User: The target is a DUF4864 domain-containing protein from Alphaproteobacteria. Its site spans helices, strands and loops, with both aromatic and charged side chains.

Target sequence: MKHMFRWVAVGLLMGLCATTAGAQGDPAQATVKRVIQEQLSAFAQGDKTGAYSYAAPVIQQRFSNPDIFMQMVTSGYPALISPKIVDFKDYEIRGGRVEQDVMIIASDGSAWMAHYSLQQMEDGLWRISGCWLEKLPGGFV

Starting minibinder: SLEELFAELEEAVAAGDDDRIEELAKQIKEAFQNASREEQEANQPRMLDMYADHIIPLIQKRKAQ

How do they meet?

Expert: The structures are computed rather than measured, so read every effect on binding as a prediction. The binder's third helix supplies most contacts, running from target W132 and E134 past F63 to I68, Q71 and M72. Its second helix reaches target W112.

User: The first step is D49E, in helix 3, where binder D49 forms a salt bridge with target R62. What happens?

Expert: It gives a predicted loss. Glutamate only grazes R62. The charge is unchanged, so the extra carbon probably misplaces the carboxylate.

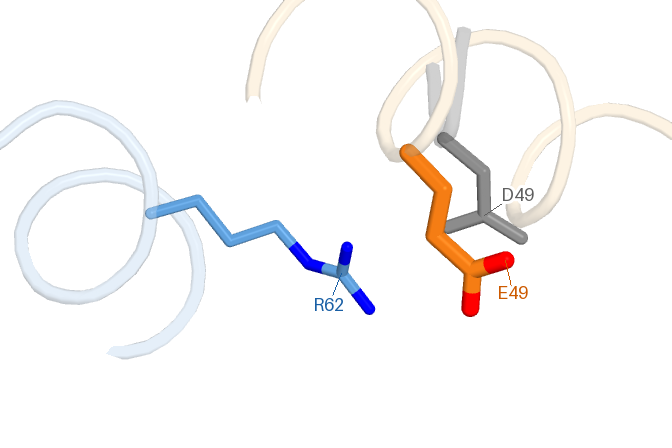
D49E beside target R62, with the old side chain gray, the new one orange and target residues blue. Dashes in these pictures mark polar contacts in a single prediction; the discussion ignores those that don't recur across predictions.

User: And A52Y? This helix 3 alanine rests against target F63.

Expert: The predicted loss is large. No reliable binding arrangement emerges, which suggests there is too little room for a ring.

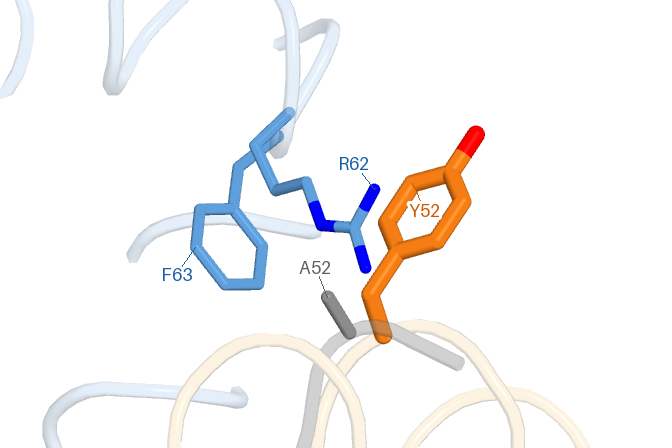
A52Y with target R62 and F63.

User: Binder Q44, in helix 3, lies against target W132. What does Q44Y do?

Expert: It brings a predicted gain and becomes the running best. Tyrosine contacts target G130, C131 and W132 and hydrogen-bonds to the C131 backbone. Its ring probably covers the strand while holding the hydroxyl in place. Contacts appear elsewhere too, including a salt bridge from binder R37 to target D101.

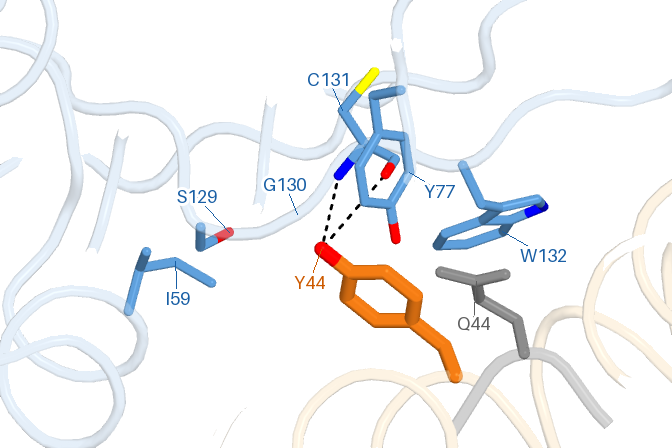
Q44Y with target G130, C131 and W132.

User: Binder E41, a turn earlier, also touches target W132. How about E41L?

Expert: That is a large predicted loss. Leucine leaves W132 and merely brushes target R97 and E99, while binder Q40 loses its hydrogen bond to W132. A hydrophobic group may suit this charged edge poorly.

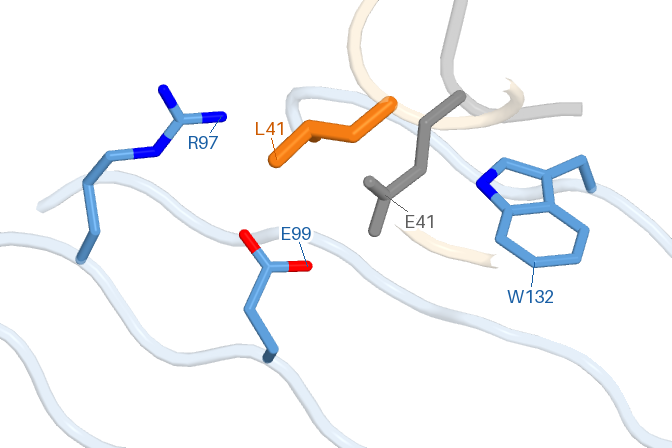
E41L with target R97, E99 and W132.

User: Next is Y51L. This helix 3 tyrosine covers target F63, M72, S75 and G76.

Expert: A large loss is predicted. Leucine keeps F63 and M72 but misses S75 and G76, and binder K29 also leaves G76. The ring's reach seems necessary to span the patch.

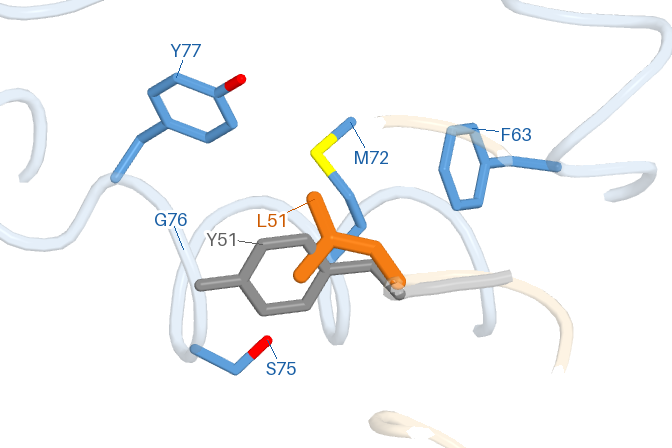
Y51L with target F63, M72, S75 and G76.

User: Further along, binder I56 contacts target F63, I68, Q71 and M72. What about I56V?

Expert: This edit yields a predicted gain and joins Q44Y in the running best. Valine gives up F63 but keeps the others, and binder I59 now meets target Q71. The smaller side chain may let the helices settle together.

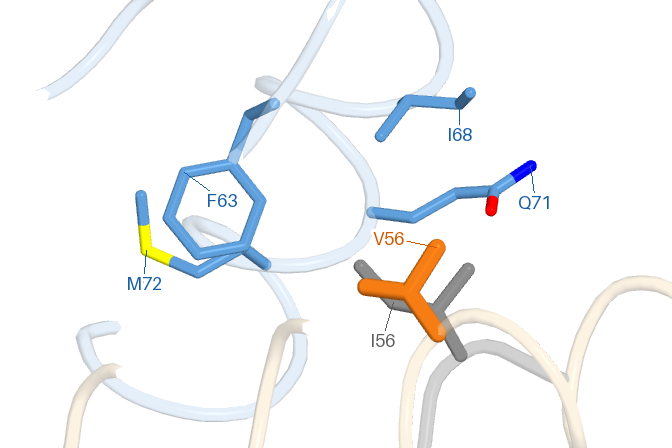
I56V with target F63, I68, Q71 and M72.

User: Binder L48, midway along helix 3, sits against target I59 and F63. How does L48R fare?

Expert: It suffers a large predicted loss. The binder docks differently, with arginine against target I85. Burying a charge in the original hydrophobic patch is probably too costly.

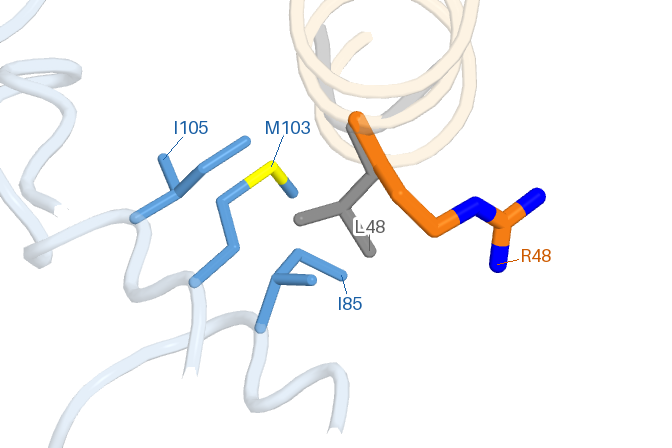
L48R with target I85, M103 and I105, the old binder overlaid on the new pose.

User: Near the start of helix 3, binder R37 pairs with target D101 and touches H115. What follows from R37P?

Expert: A predicted loss follows. Proline makes only a glancing contact with target E134, and likely lacks the reach and charge to replace arginine.

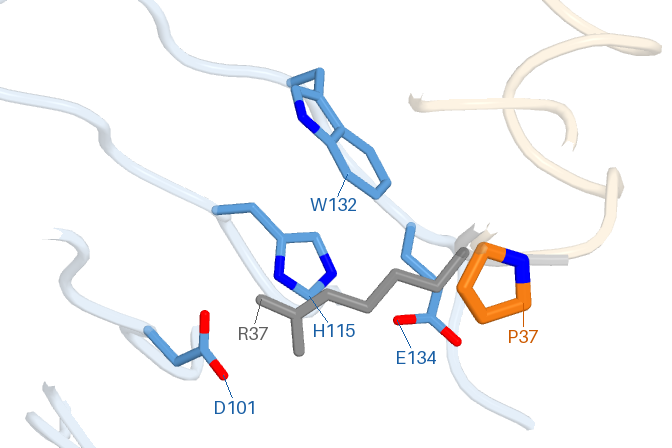
R37P with target D101, H115 and E134.

User: Y44F removes the hydroxyl from binder Y44, which lies on target G130, C131 and W132 and bonds to the C131 backbone. The result?

Expert: The prediction is a loss. Phenylalanine touches the same residues but lacks the hydrogen bond, implying that the hydroxyl itself contributes.

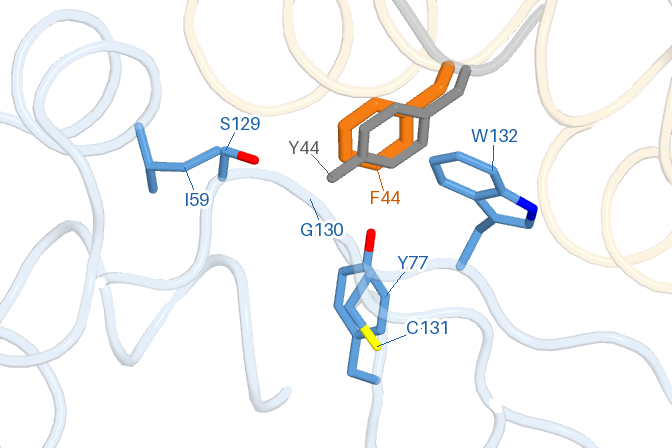
Y44F with target G130, C131 and W132.

User: What if Y51N replaces the binder ring spanning target F63, M72, S75 and G76?

Expert: That produces a large predicted loss, and the binder's placement becomes uncertain. Small, polar asparagine presumably cannot cover this largely nonpolar surface.

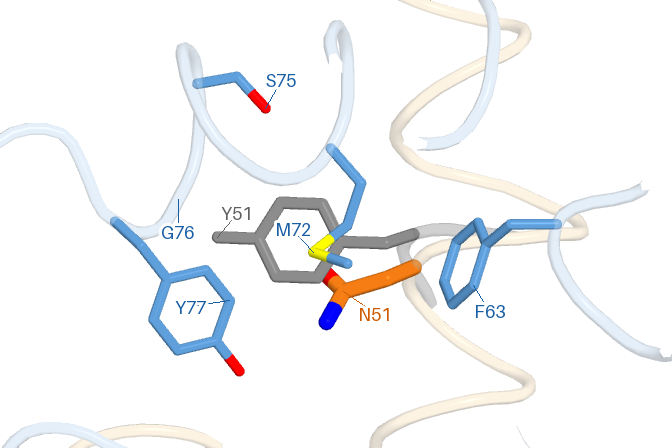
Y51N with target F63, M72, S75 and G76.

User: And D49P, at the binder's salt bridge to target R62?

Expert: Expect a large predicted loss. Proline touches R62 without pairing charges. Binder L48 shifts from target I59 toward M72 and Y77, and binder Q40 loses its bond to target W132. A mid-helix proline may distort the whole binding face.

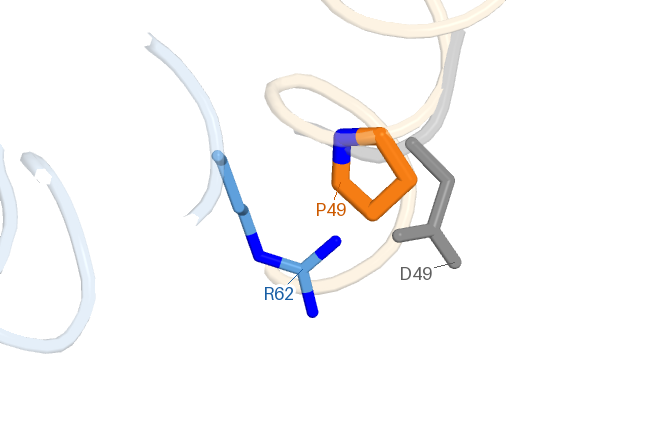
D49P with target R62.

User: In helix 2, binder K29 touches target G76 and hydrogen-bonds to the S75 backbone. What does K29H give?

Expert: It gives a large predicted loss. Histidine still touches G76 and bonds to that residue's backbone instead, so the contacts do not explain the size of the drop.

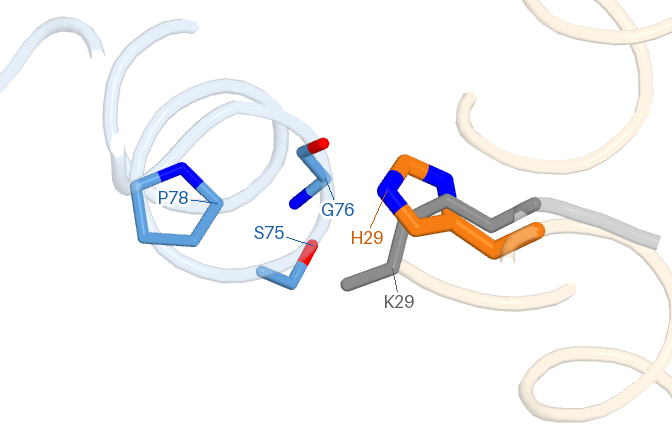
K29H with target S75, G76 and P78.

User: Binder Q33, also in helix 2, rests on target W112 and shares a backbone-to-backbone hydrogen bond with target K135. What about Q33D?

Expert: A predicted gain carries it into the running best, alongside Q44Y and I56V. Aspartate keeps both interactions. Binder K29 moves its hydrogen bond from the backbone of target S75 to that of G76 and reaches target Y77. That adjustment may help, as may a negative charge near K135, though no salt bridge appears.

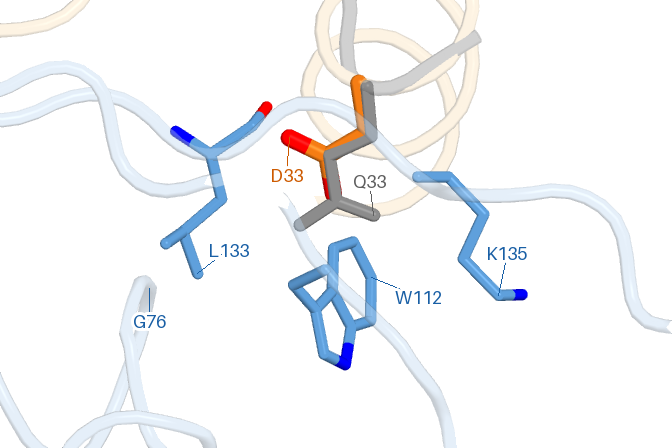
Q33D with target G76, W112 and K135.

User: The binder's own I59, late in helix 3, touches target Q71. How does I59Y do?

Expert: It comes out as a large predicted loss. Tyrosine still touches Q71, leaving the cause unclear, though its bulk may fit poorly.

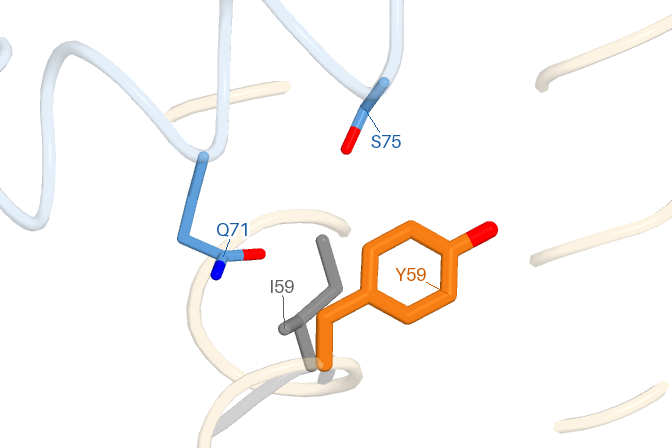
Binder I59Y with target Q71 and S75.

User: D49E comes up again on the present running best, where D49 still pairs with target R62. What happens here?

Expert: Again a loss is predicted. Glutamate hardly engages R62, supporting the idea that this bridge depends on side-chain length.

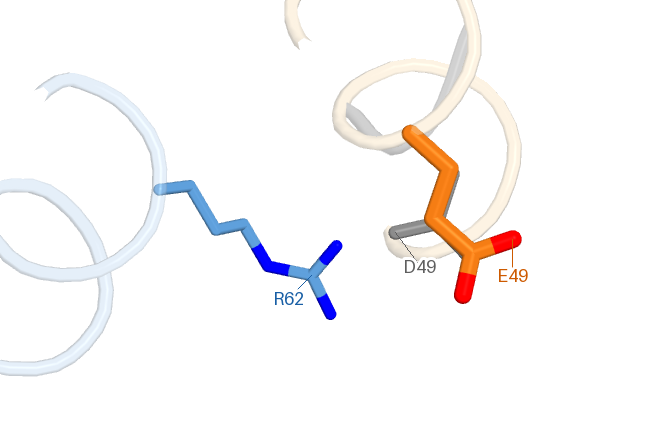
D49E with target R62.

User: Binder I55, in helix 3, only skims target S75. What does I55L change?

Expert: It leads to a predicted loss. Leucine also skims S75, but binder Y51 loses that residue and binder K29 loses target Y77, although binder K63 gains a hydrogen bond to target Q71. The altered branching may unsettle its neighbors.

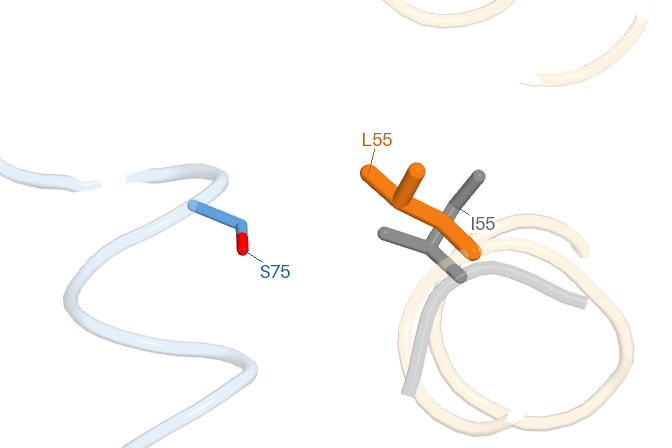
I55L with target S75.

User: Binder R37 now lies against target H115 and hydrogen-bonds to it. And R37S?

Expert: This step ends in a predicted loss. Serine finds no lasting contact with the target. Like proline, it is probably too short.

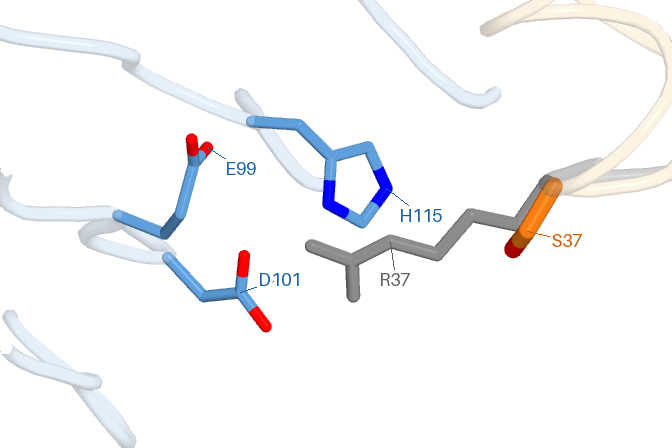
R37S with target E99, D101 and H115.

User: What about Y44V, replacing the binder tyrosine that covers target G130 through W132 and bonds to C131?

Expert: The loss predicted here is large. Valine retains only W132, and binder K29 lets go of target G76 and Y77, despite some new contacts elsewhere. Set beside the milder loss with phenylalanine, this suggests that the ring matters as well as the hydroxyl.

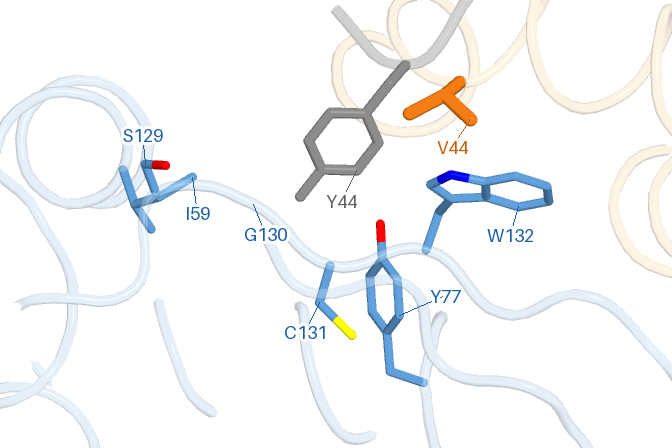
Y44V with target G130, C131 and W132.

User: Binder K63, near the end of helix 3, has only faint contact with target Q71. What does K63N do?

Expert: Predicted binding is essentially unchanged, and the running best keeps lysine. Asparagine's contact with Q71 is just as faint, so this position probably contributes little.

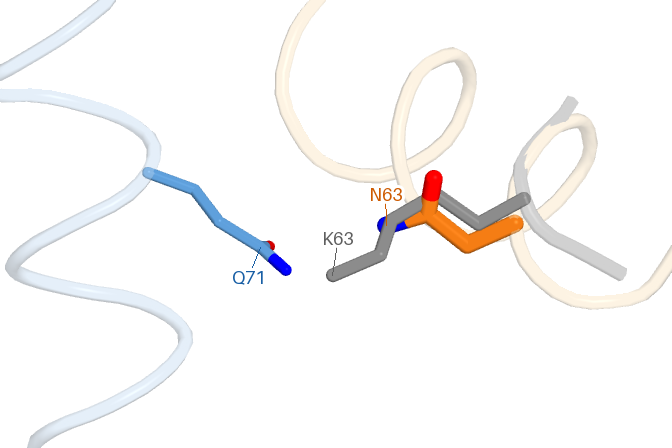
K63N with target Q71.

User: Which design is best overall?

Expert: The one carrying Q33D, Q44Y and I56V. It shows a large predicted gain over the start, with a confidently modeled interface.

Final sequence: SLEELFAELEEAVAAGDDDRIEELAKQIKEAFDNASREEQEANYPRMLDMYADHIVPLIQKRKAQ

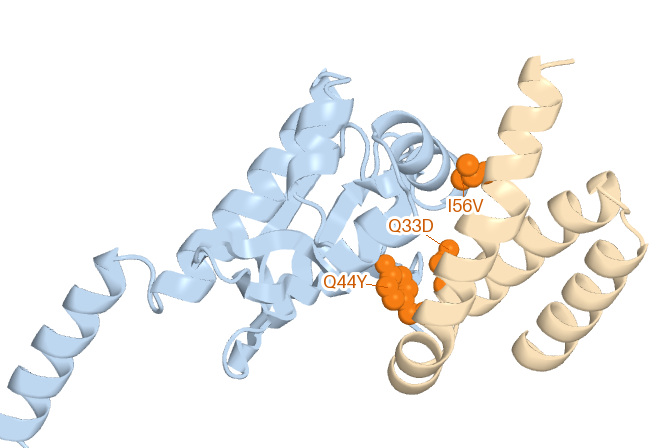
The final complex, with the target pale blue, the binder pale orange and the side chains from Q33D, Q44Y and I56V as orange spheres.

User: What does this target want from a binder?

Expert: The predictions favor a helix with a closely fitted aromatic and hydrophobic face. Binder position 44 does best as tyrosine, laying a ring along target G130 to W132 and offering a hydroxyl to the C131 backbone. Binder Y51 spans target F63, M72, S75 and G76. Around them, the favored binder residues are hydrophobic L48 and tiny A52 against target F63, and compact V56 against target I68, Q71 and M72.

At the polar margins, they favor binder D49 paired with target R62, long R37 reaching target H115, K29 at the target G76 backbone, D33 beside target W112 and K135, and Q40 and E41 on target W132.

They disfavor a positive charge at binder position 48, tyrosine's bulk at 52 or 59, smaller residues at 37, 44 or 51, leucine at 41, histidine at 29, and proline at 37 or 49. Even the conservative edits D49E and I55L bring predicted losses, so length and shape appear to matter alongside chemical class.